# Editing a nanobody against a DeoR-like sensor domain

The target is DeoR-like transcriptional repressor C-terminal sensor domain-containing protein.

Target sequence: MGPVADQAIAALHFDLLFLGVHGISVEAGLSTPNLAEAETNRRLVQSARRVVVVADHTKWGTVGLSSFASLGQVDTLVTDSGLPQEARAEVSEHLRRLVVAGEPAEL

Starting nanobody, numbered sequentially along its chain: EVQLVESGGGVVQPGGSLRLSCVASRISFSLPIMAWYRQTPGNQRDWLATIVSPVLIFYADSVKGRFTVSRDNAKNTVYLQMNSLRPEDTALYYCRDLLDDYWGQGTLVTVSS

Co-folded model of the target and the binder:
């Protein structure tokens, strides 16, 4: 499984926001070390109907300088198979949907 | 609601190539996060690749370097180009919309001499 890119990604498709983040955690929500990026992301999140966060497993538990959204505003987190099962359980308690790329799927 | 239809499967000799297609039925579909899987009898569906954007694509180690995912937004289609096919690639191949969790019906690929 290749890594999810570290670069910030934002795309809007018919009220659906795809957003890359530097940090995601229960207490801080979505965060970034860049204040201008945080302001832009905050506005995008508020305008979108559905927010899909794309972040590799290393971003879980990471807190950047500025928080711009809570986990309650996130519809789906897409991450990689490097996220440990304990963390997946914690994520599932606070997010509507977790998608782990690189995992087998049951029928 | 999305309907996904895979096509392009068939019988091919080892070392050959096939290109699979996955067409989404919604006209306003902007190609959300799409993935390819394959399944052999009695096993789970194995993940092969996920495309999030033209520059963010993930591959399983077993197919990296041999398979390539691409998309054509104008046709609402995601492709799986399979090169250097081996007998162990014989499987039913599915596309999946990871965002809304829709699956296609699958297309059969058989690699045999």

Every structure and outcome here comes from computation, not from measurement.

## Trial 1

What happens when the starting nanobody, our first template, takes S30Y, Y59M and L99D?

Prediction: The modelled interaction gets weaker. In the template, S30 touches target F14, Y59 grazes target M1 and G2, and L99 rests against target L16 and T76. The variant cannot be placed reliably. Putting a charge beside a leucine may be costly, though no edit is isolated.

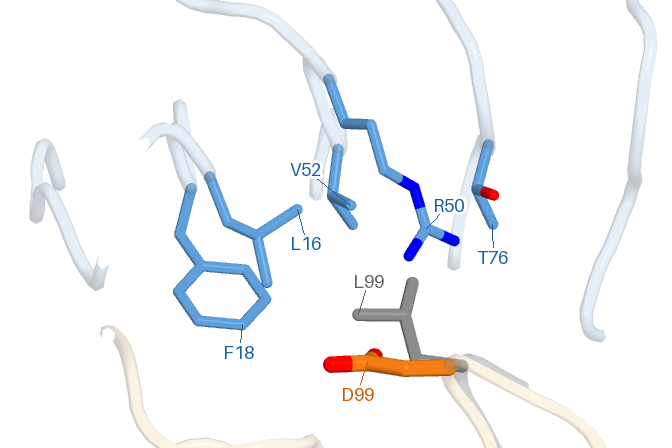
L99D laid onto the template's pose, with the old side chain gray, the new one orange, and target residues including L16, R50 and T76 blue. These views use one predicted model apiece and draw its polar contacts as dashes; the discussion ignores those that don't recur across predictions.

## Trial 2

How about F58N, R96N and L99P?

Prediction: The predicted effect is negative, and the pose is uncertain. Removing binder R96 might ease repulsion from target R97. But F58 meets target M1 and V4, and L99 meets target L16 and T76, so replacing these hydrophobic side chains may outweigh any relief.

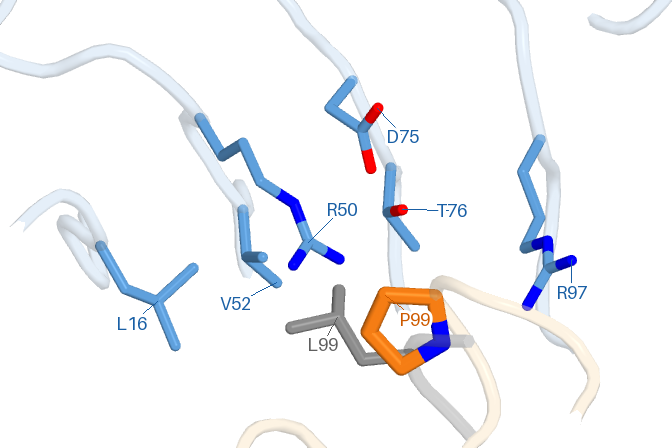
L99P near target L16, T76 and R97.

## Trial 3

What do I33V, V52W and D100E do together?

Prediction: They are predicted to destabilize the complex. Beforehand, binder I33 contacts target F18, binder V52 brushes target V54, and binder D100 forms a salt bridge with target R50. With no dependable new pose, the contacts cannot identify the cause.

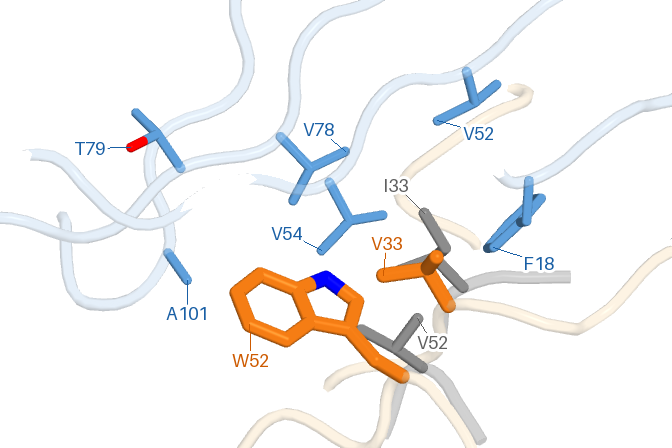
Binder V52W and I33V near target F18, V54 and V78.

## Trial 4

Where do S28R, S30T and L98F lead?

Prediction: The set is predicted to be harmful. Template S28 has no regular partner, S30 meets target F14, and L98 lies against target V99 while hydrogen-bonding through the backbone to target R97. A ring may fit poorly at 98, but the new arrangement is unresolved.

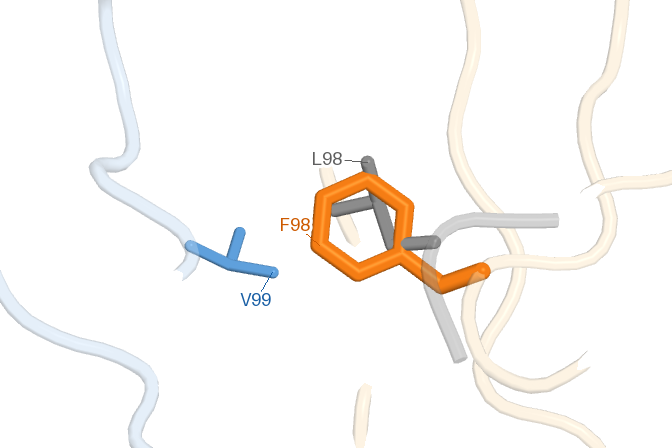
L98F beside target V99.

## Trial 5

What would you expect from S30H, T50F and L99H?

Prediction: The modelled interaction weakens. Rings replace S30 by target F14, T50 at the edge of target A101, and L99 by target L16 and T76. Crowding or added polarity could be responsible, though no trustworthy pose emerges.

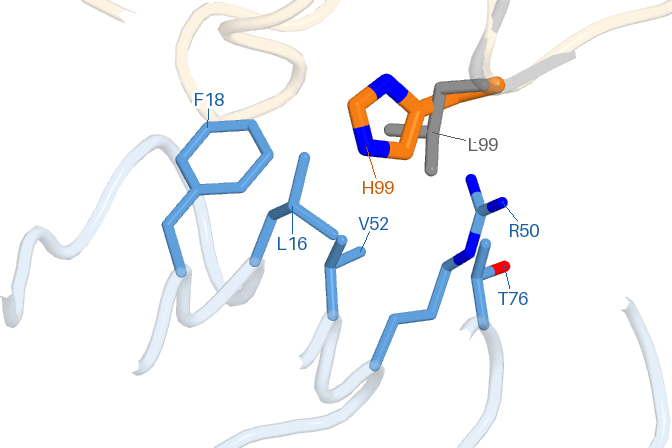
L99H overlaid on the template's pose, with target L16, F18 and T76.

## Trial 6

How do S30N, I33L and L99T fare?

Prediction: Their predicted effect is negative. The original residues touch target F14, F18, and L16 with T76, respectively; the new contacts are unclear. Every replacement of binder L99 has accompanied a loss, which suggests that leucine matters, although other edits always come along.

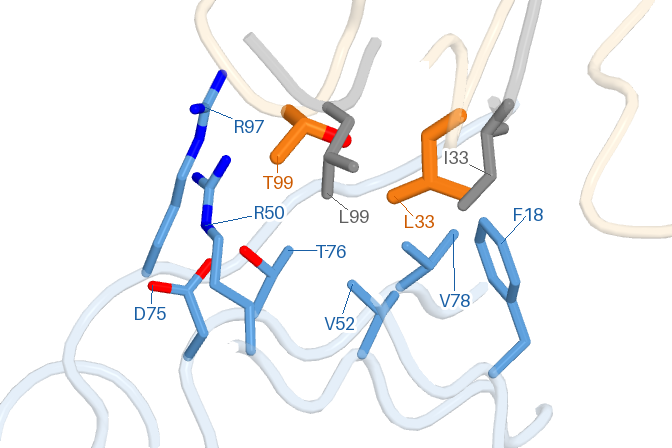
L99T and I33L near target F18, T76 and V78.

## Trial 7

What if I33L comes with S28Y and D101E?

Prediction: The combination is predicted to be harmless but no gain, so the template stays. Binder L33 touches target V78 instead of F18, while binder P32 picks up F18, perhaps compensating. Position 28 still lacks a steady partner, and 101 still only skims target R97. Binder W47 loses target M1, and L98 loses its hydrogen bond to target R97.

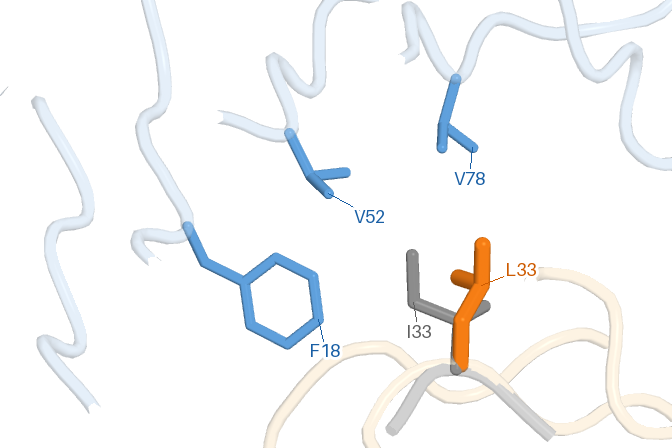
I33L among target F18, V52 and V78.

## Trial 8

What does I33S do alone?

Prediction: It is predicted to destabilize the complex. Binder I33, in CDR1, leans on the ring of target F18, whereas the serine variant finds no convincing placement. A small polar side chain probably cannot cover this hydrophobic patch.

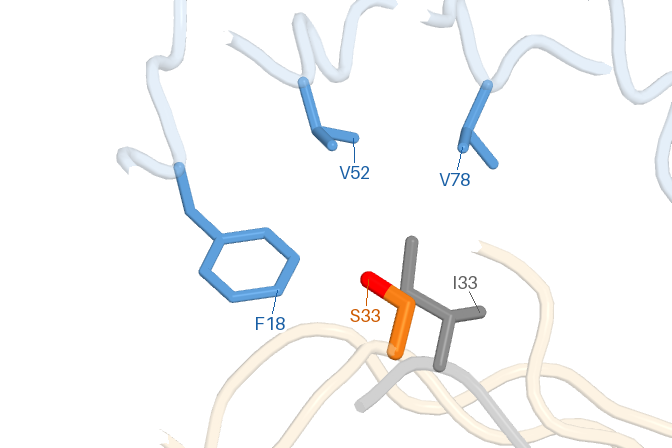
I33S among target F18, V52 and V78.

## Trial 9

And T50L by itself?

Prediction: This edit is predicted to be harmful. Binder T50, in CDR2, only just reaches target A101, and with leucine the pose becomes uncertain. Taken with T50F earlier, this hints that the position has little room or needs its hydroxyl.

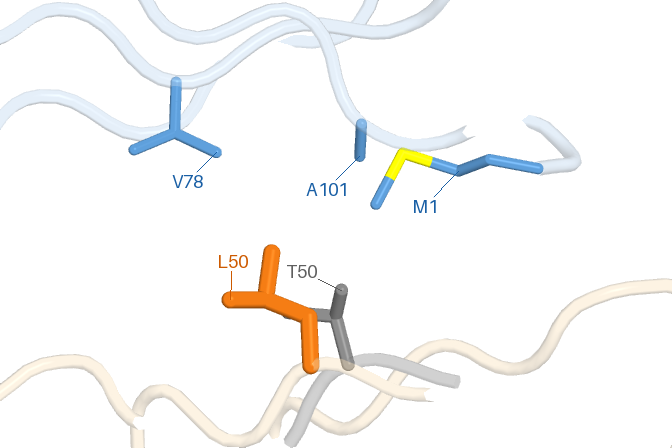
T50L near target M1, V78 and A101.

## Trial 10

What follows from S30I, I33M and L98Y?

Prediction: The modelled interaction gets weaker. The replaced residues contact target F14, F18, and R97 with V99, respectively, and the variant has no settled pose. All the newcomers offer nonpolar surface, so shape may matter as well as hydrophobicity.

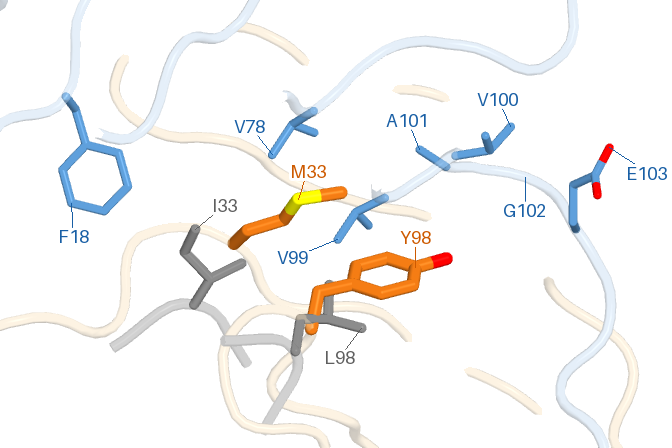
I33M and L98Y near target F18, V78 and V99.

## Trial 11

How does the aromatic set I33Y, F58W and L98F behave?

Prediction: The predicted effect is negative. Larger side chains replace I33 at target F18, F58 at target M1 and V4, and L98 at target V99. Their bulk may be too much, but without a reliable pose or separate edits, none can be blamed.

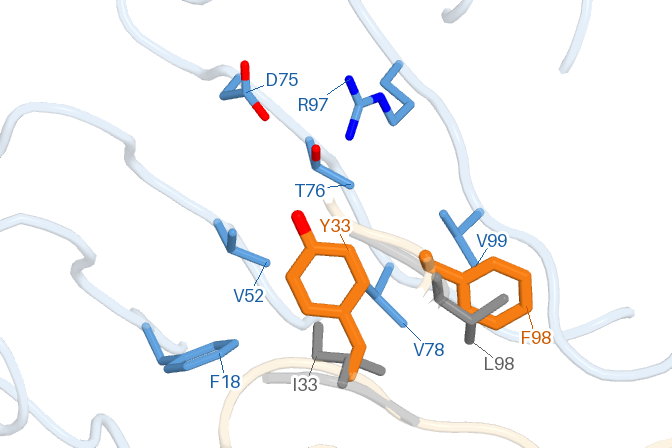
I33Y and L98F near target F18, R97 and V99.

## Trial 12

What is the effect of D100P?

Prediction: Proline here is predicted to be harmful. It removes the carboxylate that pairs with target R50 and constrains the CDR3 backbone. Either could explain the result, since the variant's placement is doubtful.

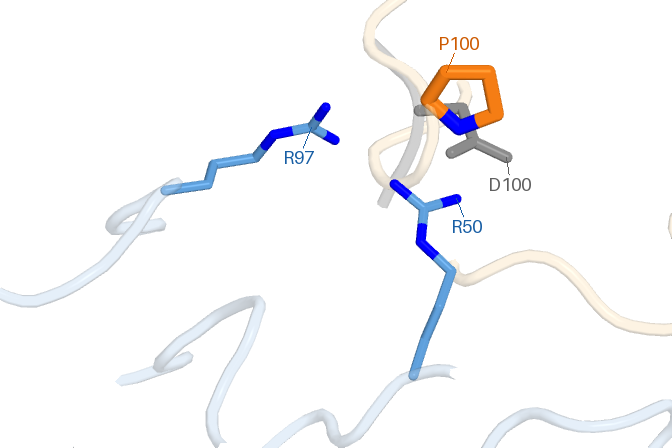
D100P beside target R50 and R97.

## Trial 13

What about L98Y, D100W and D101Q, all in CDR3?

Prediction: Together they are predicted to destabilize the complex. Tyrosine replaces the leucine against target V99, and the acids near target R50 and R97 disappear. No clear pose results, but losing the R50 salt bridge is a plausible contributor.

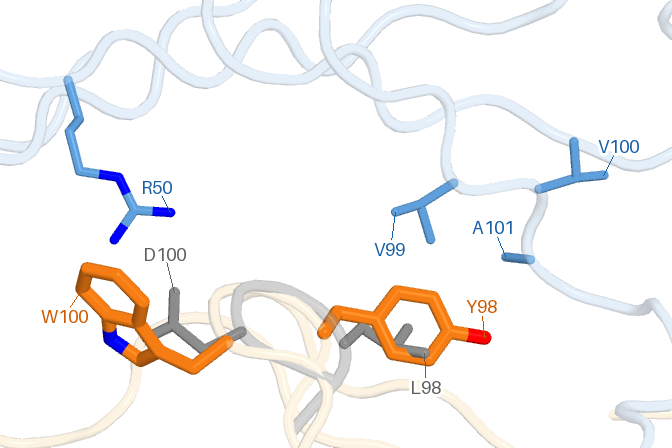
L98Y and D100W laid onto the template's pose, with target R50 and V99.

## Trial 14

What does F58W do on its own?

Prediction: The modelled interaction gets stronger, and this variant becomes the template. Where F58 touches target M1 and V4, W58 reaches target V4, V78, T79 and A101, so the broader ring probably covers more surface. Binder V52 now rests on target V54 and binder R45 on target A105, while L99 leaves target T76. The same edit appears in trial 11: an unfavorable combination can hide a useful member.

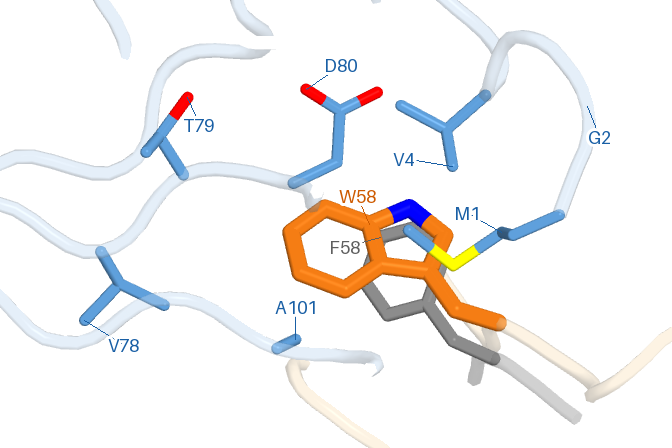
F58W near target V4, V78, T79 and A101.

## Trial 15

With W58 in place, what does D100E change?

Prediction: The predicted effect is neutral, and the template keeps D100. Both acids form the salt bridge to target R50, suggesting that charge matters more here than exact length.

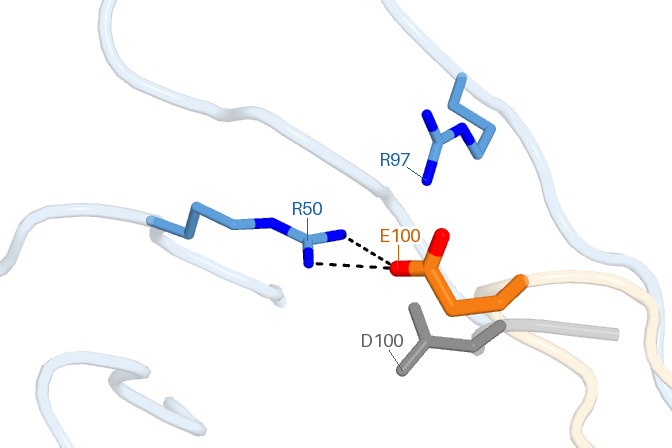
D100E beside target R50 and R97.

## Trial 16

How does the template respond to L31F, L98R and D101E?

Prediction: The set is predicted to be helpful, and all three edits carry forward. Positions 31 and 101 previously lack steady contacts; now F31 meets target F18 and E101 forms a salt bridge with target R97. Binder R98 keeps the contact with target V99 and restores the backbone hydrogen bond to R97, absent from the preceding template. Binder T50 also settles against target A101. Any of these gains could contribute.

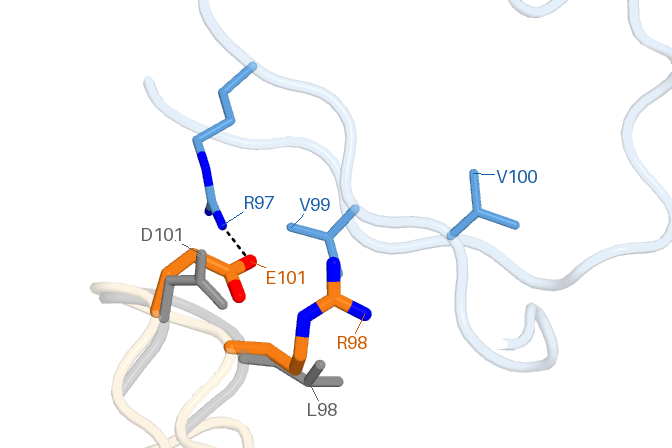
L98R and D101E near target R97, V99 and V100.

## Trial 17

What comes of S30G, P32S and L56H?

Prediction: They are predicted to stabilize the complex and join the template. Local contacts explain little: G30 grazes target H13 where serine has no steady partner, position 32 still brushes target F18, and 56 still lies against target V54. Elsewhere, binder W58 gains contact with target D56 and a hydrogen bond to target D80, and L99 gains a backbone hydrogen bond to target R50. The edits may act indirectly by reseating the loops.

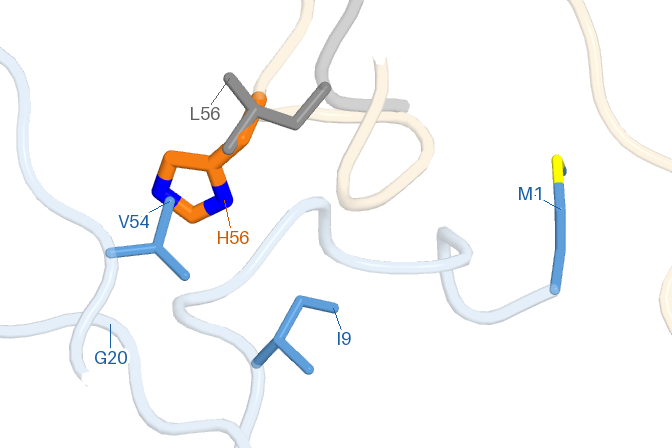
L56H near target I9, G20 and V54.

## What does this target want?

The best design comes from trial 17 and carries S30G, L31F, P32S, L56H, F58W, L98R and D101E. Its modelled interaction is far stronger than the starting nanobody's, and its interface is predicted with confidence.

Final sequence: EVQLVESGGGVVQPGGSLRLSCVASRISFGFSIMAWYRQTPGNQRDWLATIVSPVHIWYADSVKGRFTVSRDNAKNTVYLQMNSLRPEDTALYYCRDRLDEYWGQGTLVTVSS

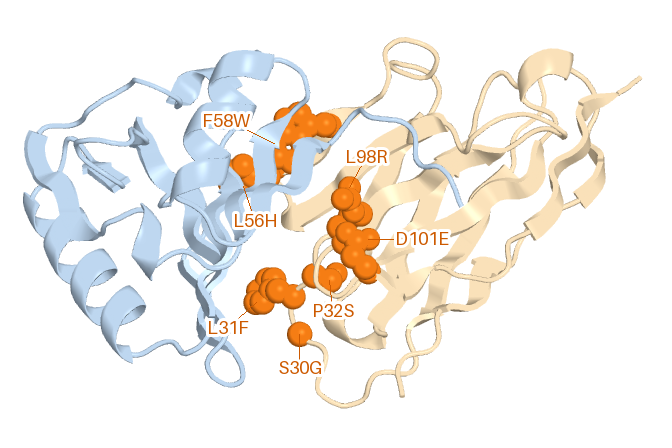
The whole final complex, with the target pale blue, the binder pale orange, and side chains that differ from the start as orange spheres.

The predictions favor hydrophobic cover for the target's strands. Binder F31, I33 and V52 gather around target F18, while W58 spans target V54, V78 and A101 and hydrogen-bonds to target D80. F58W is the only edit with a predicted benefit in isolation.

In CDR3, they favor an acid at 100 facing target R50 and, as part of a combination, E101 facing target R97. Binder R98 and L99 add backbone hydrogen bonds. The unedited framework residues Y37, Q44, R45, W47 and W103 hold the target's tail between A101 and L107.

The predictions argue against serine at binder position 33, leucine at 50 and proline at 100. Aromatic rings at 98 and replacements of L99 also look best avoided, though that evidence comes only from combined edits.